Student: The target is an N-acetyltransferase domain-containing protein, with this sequence: MTIDLEIREAERRDLPAIIALFANDEAGGHGDTTGPEAFGDYLAAFEKIGASVHQTLYVACHSGEVVGTFQTAISTSLPGRGSSSLVIEAVQTREDMRGRGIGERMVRHAIAEARERGAAKVRLTSNASRVDAHRFYERLGFERSHFGFKMQVK

The starting design is a 90-residue minibinder: SMPIEELREVFREIDMFEDEFVLITMFASEILQAMENGDREEVKELLEEAKELRETVEEDIENNPNADPDDYKLLELVIRMIEIMERYLN

Computed backbone of the complex, before any changes:
Amino acid sequence: MTIDLEIREAERRDLPAIIALFANDEAGGHGDTTGPEAFGDYLAAFEKIGASVHQTLYVACHSGEVVGTFQTAISTSLPGRGSSSLVIEAVQTREDMRGRGIGERMVRHAIAEARERGAAKVRLTSNASRVDAHRFYERLGFERSHFGFKMQVK
Amino acid sequence: SMPIEELREVFREIDMFEDEFVLITMFASEILQAMENGDREEVKELLEEAKELRETVEEDIENNPNADPDDYKLLELVIRMIEIMERYLN
Repeated sequence: MTIDLEIREAERRDLPAIIALFANDEAGGHGDTTGPEAFGDYLAAFEKIGASVHQTLYVACHSGEVVGTFQTAISTSLPGRGSSSLVIEAVQTREDMRGRGIGERMVRHAIAEARERGAAKVRLTSNASRVDAHRFYERLGFERSHFGFKMQVK
Repeated sequence: SMPIEELREVFREIDMFEDEFVLITMFASEILQAMENGDREEVKELLEEAKELRETVEEDIENNPNADPDDYKLLELVIRMIEIMERYLN
């Protein structure tokens, strides 16, 4: 099942639509809002992402409308003789466009980016880690990570 | 065919869980591709992987005293994928 979809790097003009994806999510209790008072925060973050050679913000478009977004981040470490990993995060599909495989298309695009950049592994920062089928995830190139610890600093 | 169409429905149901289960959606997509290609040996391999996935989900639910309804829905969908593949292979 495939809809016509263009996945490309986000541009500044996409930002209102991207913010709306997060603000309109029913589980969006993370303080996202389309209120004009918050736009400066999103713009500053967008510019920081754009200035980074390690991060990319994407949009998925259908018929000229933003219907999804995701980010990738490349992290390189000395262990593994300079190995790198690509982290997929902030995956969000517009609610009215769910059930059409858009999320899958975005994740497969990120996996292709990881291969093109020579990353040794791909990680996904979602609740998918609660379902641990090692063999299946390894077929796709993913690696299960141990439970981490978080500390809220603000 | 009926099994292929049934699997498409399972794919849509998984994909409605926002992007939480995107890796499982991708698994369903691989099964669909194998069925559409008539690759019975690949379907047999994917069936064994689905059985492993079922065991993992069952273990995660058993080990989590606060398992939420979405975890049980995921198990139901995995079991349906297994049943569909078994009918396809028969």

What is the site like?

Tutor: The target offers a glycine-rich loop from Arg98 to Gly101, a helix bearing Glu104, Val107 and Arg108, another loop around Arg130, and a helix bearing Arg135, Phe136 and Arg139. Structures and outcomes here are all computed, with no assay behind them. Each variant is compared with the parent sequence, meaning the best design so far, and replacements are always in the binder.

Student: Would you expect Glu42Ile to improve, impair or maintain binding?

Tutor: It likely maintains it. The starting design has no reliable placement on the target, so the old contacts are unknown. The new isoleucine, in the binder's third helix, finds no consistent partner, and Glu42 stays.

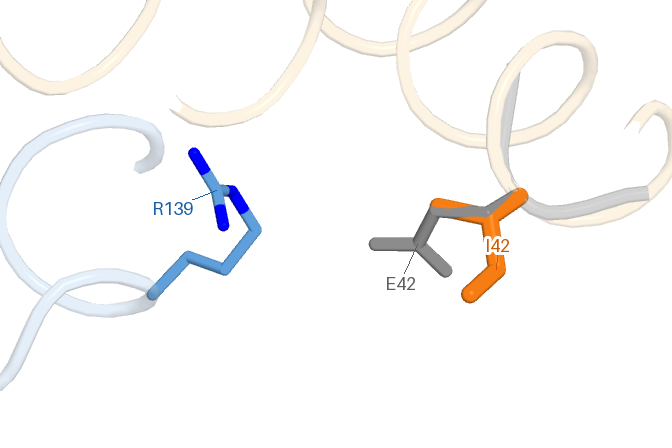
Glu42Ile, with the old side chain in gray, the new one in orange and the target's Arg139 in blue. Throughout, dashed lines are the polar contacts of just the one model drawn; the text counts only contacts that most of the models share.

Student: Would Glu20Tyr be a step backward?

Tutor: Yes, predicted binding worsens. This puts a bulky aromatic ring in place of an acid in the loop after the binder's first helix. Neither version can be placed with confidence, so contacts cannot explain the loss.

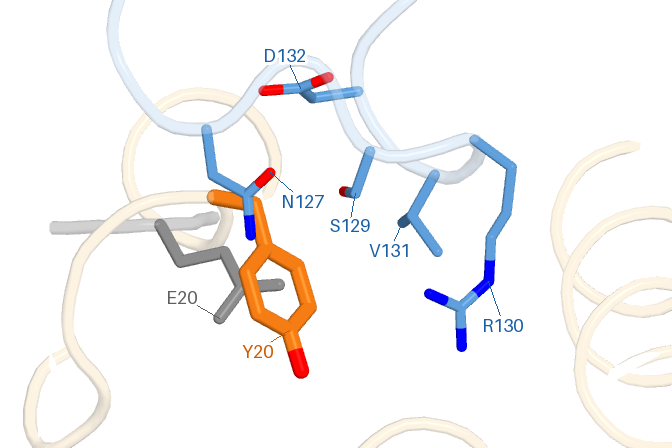
Glu20Tyr, shown with the target's Asn127, Arg130 and Asp132.

Student: Is Phe27Ile a neutral change?

Tutor: Yes, it is predicted to be neutral. This second-helix position remains hydrophobic, and the binder's placement is uncertain with either residue. The parent sequence is still the starting design.

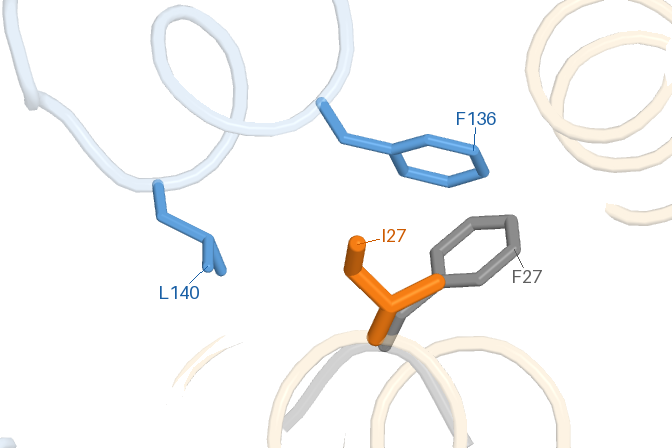
Phe27Ile, shown with the target's Phe136 and Leu140.

Student: Is Glu18Gly/Thr56Phe something I'd regret ordering?

Tutor: No, predicted binding improves greatly, and this becomes the parent sequence. The binder now settles into a defined position. Its loop residue Gly18 grazes the target's Arg98, while Phe56, in its third helix, rests on the target's Val131. Glycine could let the loop bend more freely, and phenylalanine adds hydrophobic surface, but this pair alone cannot show which matters.

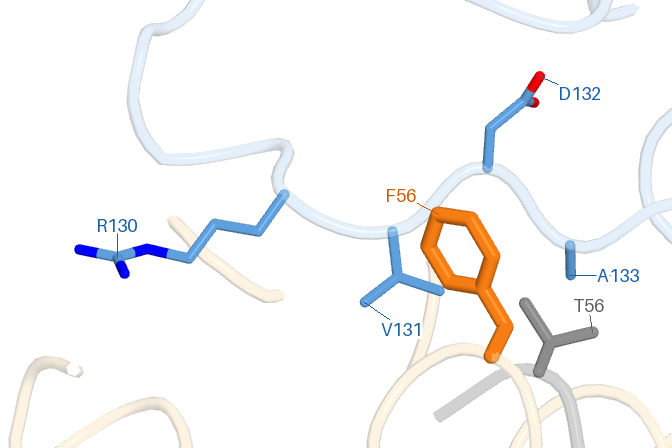
Thr56Phe, shown with target residues Arg130 through Ala133.

Student: Is the Phe56Thr variant worse at binding than the parent sequence?

Tutor: No, it is predicted to be equivalent. Threonine lies against the target's Ala133, whereas phenylalanine meets Val131. Since this variant differs from the start only by Glu18Gly, the glycine appears to account for the large gain, perhaps through loop shape or removal of an awkward side chain. The parent sequence keeps Phe56.

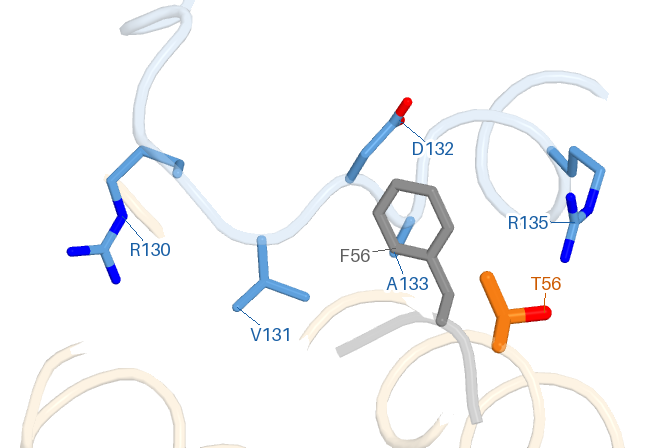
Phe56Thr, shown with the target's Val131, Ala133 and Arg135.

Student: What's the effect of Leu74Gly?

Tutor: Negative, by prediction. Neither residue keeps a contact with the target, so the interface offers no direct explanation. The position lies in the binder's fourth helix, and glycine may weaken that helix or its packing within the binder.

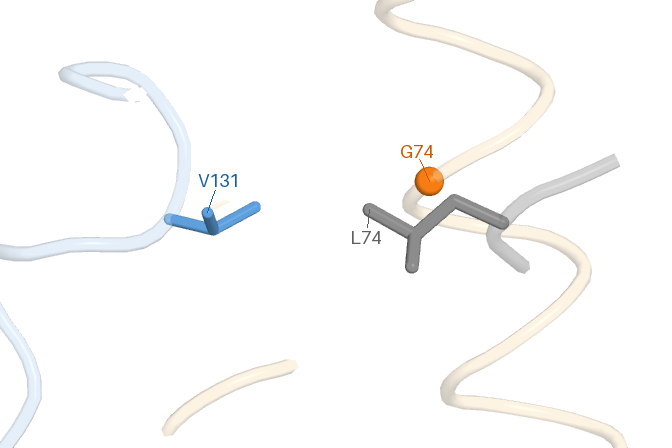
Leu74Gly, shown with the target's Val131.

Student: Does Gly18Met/Ser29Glu improve, impair or maintain binding?

Tutor: It likely impairs it severely. In the parent sequence, Gly18 brushes the target's Arg98, and Ser29, in the binder's second helix, hydrogen bonds to the target's Glu104. With both replaced, the binder no longer has a dependable placement. Lost loop flexibility and repulsion between acids are both plausible causes.

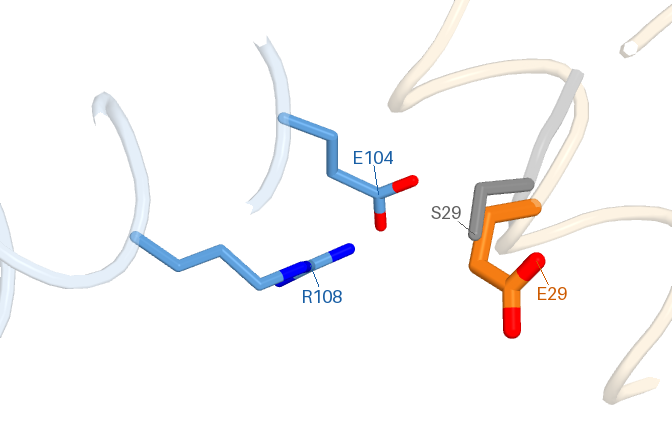
Ser29Glu from the paired variant, shown with the target's Glu104 and Arg108.

Student: Would Ser29Glu alone be a step backward?

Tutor: Yes, modelled binding worsens, though less severely. The serine's hydrogen bond gives way to glancing contacts with the target's Met1, Glu104 and Arg108. Salt bridges appear from the binder's Glu20 and Asp70 to the target's Arg130, without making up the loss. A small hydroxyl probably suits the neighboring acid better than another negative charge does. The milder decline also suggests that Gly18Met adds harm in the pair.

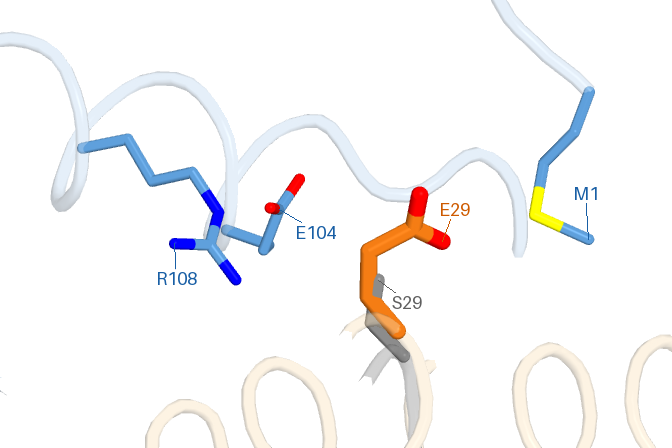
Ser29Glu alone, shown with the target's Met1, Glu104 and Arg108.

Student: Is Glu20Asp/Phe21Tyr neutral as far as binding goes?

Tutor: Yes, neutral in the predictions. In the binder's loop, Glu20 has no regular partner, while Asp20 skims target residues Ser126 to Ala128. Tyr21 turns the phenylalanine's faint contact with the target's Arg130 into a hydrogen bond. Together these conservative replacements bring no clear advantage, and neither is kept.

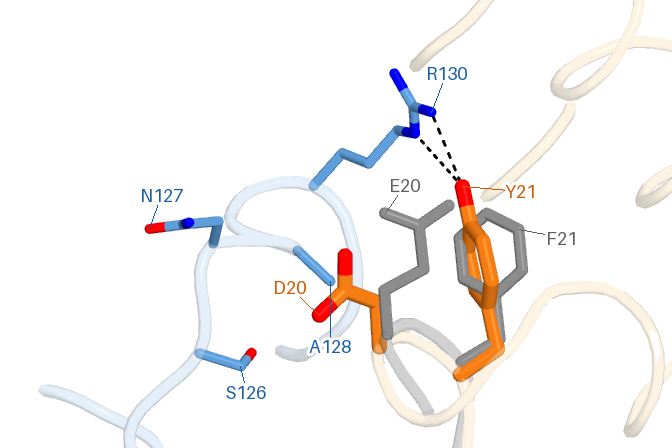
Glu20Asp/Phe21Tyr, shown with the target's Ser126, Asn127, Ala128 and Arg130.

Student: Would I regret ordering Glu52Asp?

Tutor: Not really; expected binding is about unchanged. The third-helix glutamate only just reaches the target's Arg135, whereas aspartate forms a salt bridge with it. The binder's Glu20 also pairs with the target's Arg130. Such bridges may gain little because pairing charges costs them contact with water.

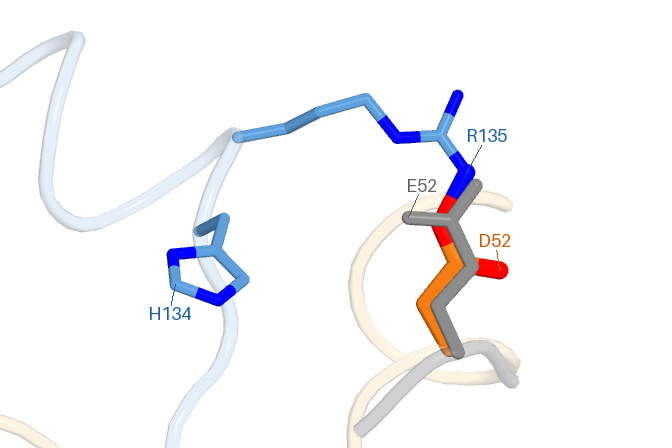
Glu52Asp, shown with the target's His134 and Arg135.

Student: Does the Glu30Asp variant bind worse than the parent sequence?

Tutor: No, it is computed to be equivalent. From the binder's second helix, glutamate forms a salt bridge with the target's Arg108, and aspartate reaches Arg139 as well. The binder's Glu20 gains a bridge to target Arg130, and its Met26 a backbone hydrogen bond with target Arg108. Either acid seems adequate, and Glu30 stays.

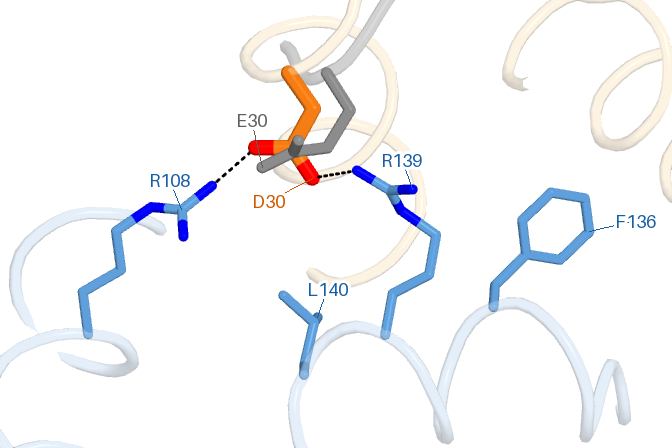
Glu30Asp, shown with the target's Arg108, Phe136, Arg139 and Leu140.

Student: What does Asp15Gly do to binding?

Tutor: The predicted effect is negative. Asp15, in the binder's first helix, sits against the target's Gly99 and hydrogen bonds to the backbone of Gly99, Arg100 and Gly101. Glycine merely grazes the target's Arg98 and Gly99. A carboxylate suits a loop with exposed backbone NH groups, so removing it probably costs an anchor.

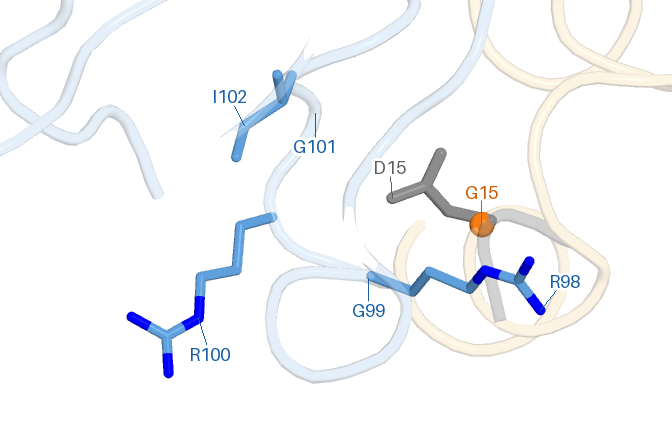
Asp15Gly, shown with target residues Arg98 through Ile102.

Student: What's your estimate for Asp19Leu/Asp68His: improved, impaired or maintained?

Tutor: Likely impaired. Both positions lie in binder loops. Leucine preserves the aspartate's packing against the target's Val91 and Gln92 but loses its hydrogen bonds to Thr93, including the backbone. His68 leans on the target's Arg130, where Asp68 has no lasting contact. New links from binder Met16 to target Arg98 and binder Glu20 to target Arg130 do not compensate. The lost hydrogen bonds are a plausible cause, but neither replacement is tested alone.

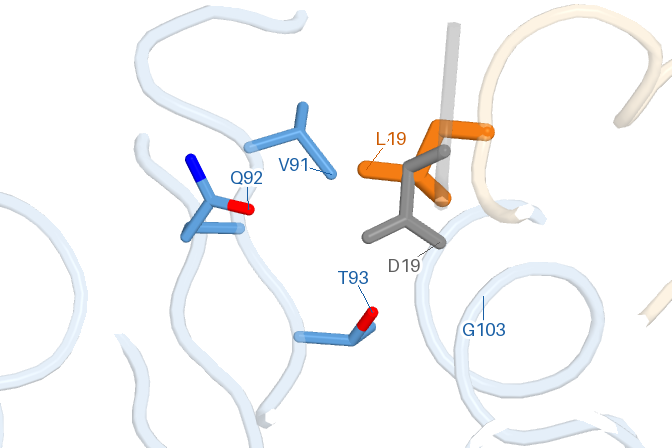
Asp19Leu, shown with the target's Val91, Gln92, Thr93 and Gly103.

Student: Would Phe11Tyr set this binder back?

Tutor: No, it is a predicted step forward, and it joins the parent sequence. The first-helix phenylalanine lies against the target's Met1 and Gly101. Tyrosine retains the Gly101 contact and adds a hydrogen bond to the target's Glu104. The benefit probably comes from keeping the ring while offering that acid a donor.

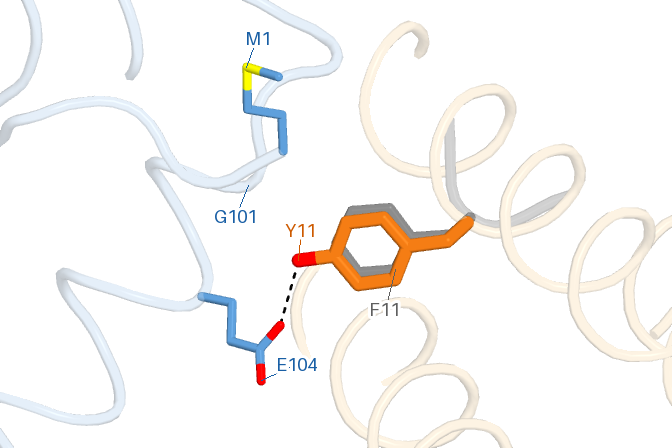
Phe11Tyr, shown with the target's Met1, Gly101 and Glu104.

Student: Is Glu52Ile a neutral replacement?

Tutor: Yes, as modelled. In the current parent sequence, Glu52 packs against the target's Arg135 and forms a salt bridge with it; isoleucine loses both interactions. Meanwhile, binder Leu53 meets target Phe136, and binder Asp60 hydrogen bonds to the backbone of target Asp132. Taken with Glu52Asp, this suggests the bridge is dispensable.

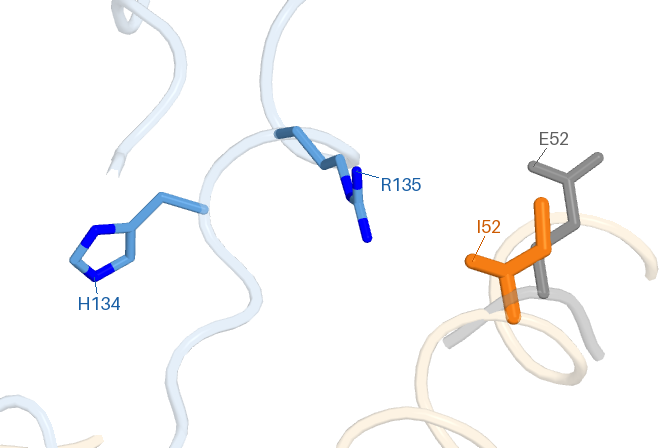
Glu52Ile, shown with the target's His134 and Arg135.

Student: Is Phe17Leu one I'd regret ordering?

Tutor: No, it improves predicted binding and is carried forward. Both residues, in the binder's first helix, make only slight contact with the target's Arg98, so local contacts do not explain the gain. Elsewhere, the binder's Asp19 and Leu53 gain packing against the target's Thr93 and Phe136, respectively, and its Asp60 bonds to the backbone of target Asp132. Leucine may let the binder seat itself differently.

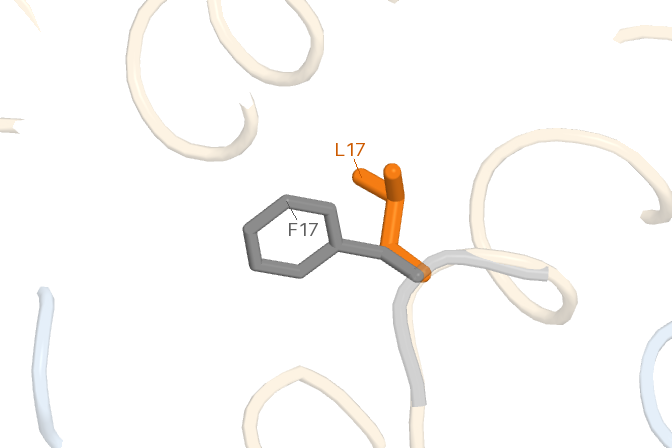
Phe17Leu, with no target residue close enough to be drawn.

Student: Is the Asp60Arg variant a worse binder than the parent sequence?

Tutor: No, the two are expected to be equivalent. This third-helix position gives up its hydrogen bond to the target's Asp132 backbone and instead lies against Arg130, bringing like charges together. New contacts may offset that: binder Glu30 bridges to target Arg108, and binder Leu53 gains packing and a backbone hydrogen bond with target His134. Asp60 stays.

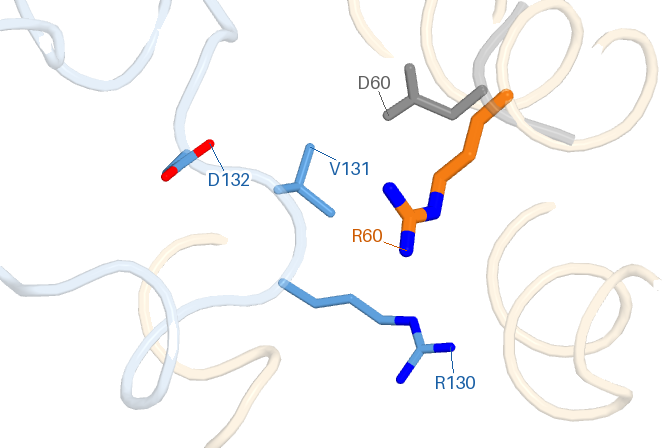
Asp60Arg, shown with the target's Arg130, Val131 and Asp132.

Student: What's the effect of Phe21Tyr alone?

Tutor: Neutral, by prediction. Phenylalanine rests on the target's Arg130, whereas tyrosine only brushes Asn127, and the binder's Glu30 loses its packing against target Leu140. The hydrogen bond seen in Glu20Asp/Phe21Tyr is absent, yet both variants match their parent sequences, so the hydroxyl seems to add little.

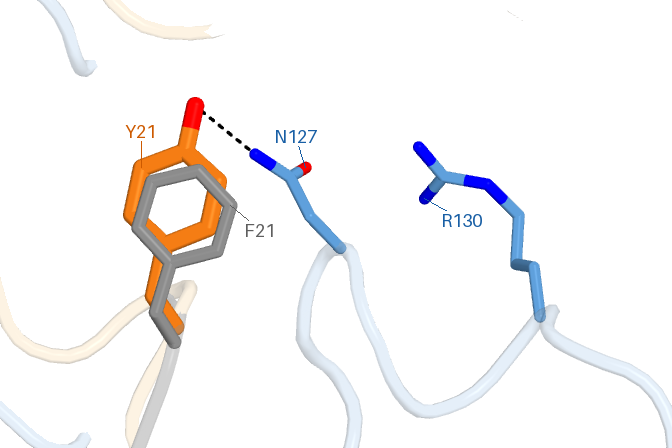
Phe21Tyr, shown with the target's Asn127 and Arg130.

Student: Which design comes out best overall?

Tutor: Phe11Tyr/Phe17Leu/Glu18Gly/Thr56Phe, which has a confidently modelled interface and is predicted to bind far better than the start. Its sequence is: SMPIEELREVYREIDMLGDEFVLITMFASEILQAMENGDREEVKELLEEAKELREFVEEDIENNPNADPDDYKLLELVIRMIEIMERYLN

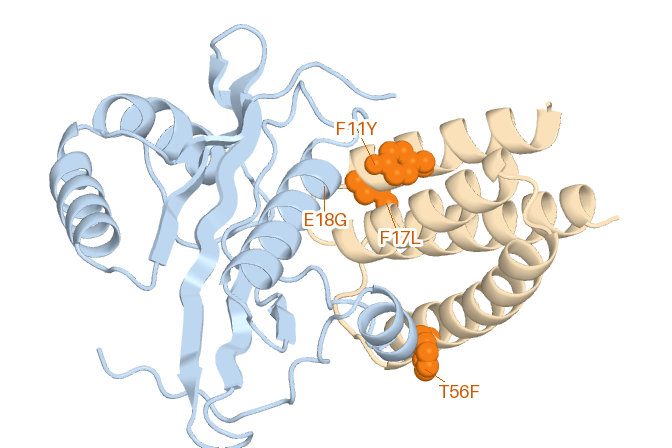
The whole complex, with the target in pale blue, the binder in pale orange and side chains that differ from the start as orange spheres.

Student: What does this target want from a binder?

Tutor: The predictions favor an aspartate at binder position 15 to grip the backbone of the target's Gly99 to Gly101, and hydroxyl donors, Tyr11 and Ser29, facing the target's Glu104. They also favor Gly18 and Leu17 in the binder, apparently for shape more than direct contact. Binder Asp19 looks worth keeping for its hydrogen bonds to target Thr93, though that evidence comes from a pair.

In the best model, the binder's second helix supplies hydrophobic packing: Val22 and Met26 against target Val107, Leu23 against target Leu124, Tyr137 and Phe142, and Phe27 against target Phe136. That patch goes largely untested. Binder acids also meet the target's Arg130, Arg135 and Arg139, but extra salt bridges bring no clear predicted gain, and binder positions 21, 30, 52, 56 and 60 tolerate the replacements tried.

The predictions argue against glutamate at binder position 29, glycine at 15 or 74, and long side chains at 18. Tyrosine at 20 also fares poorly, at least in the starting design.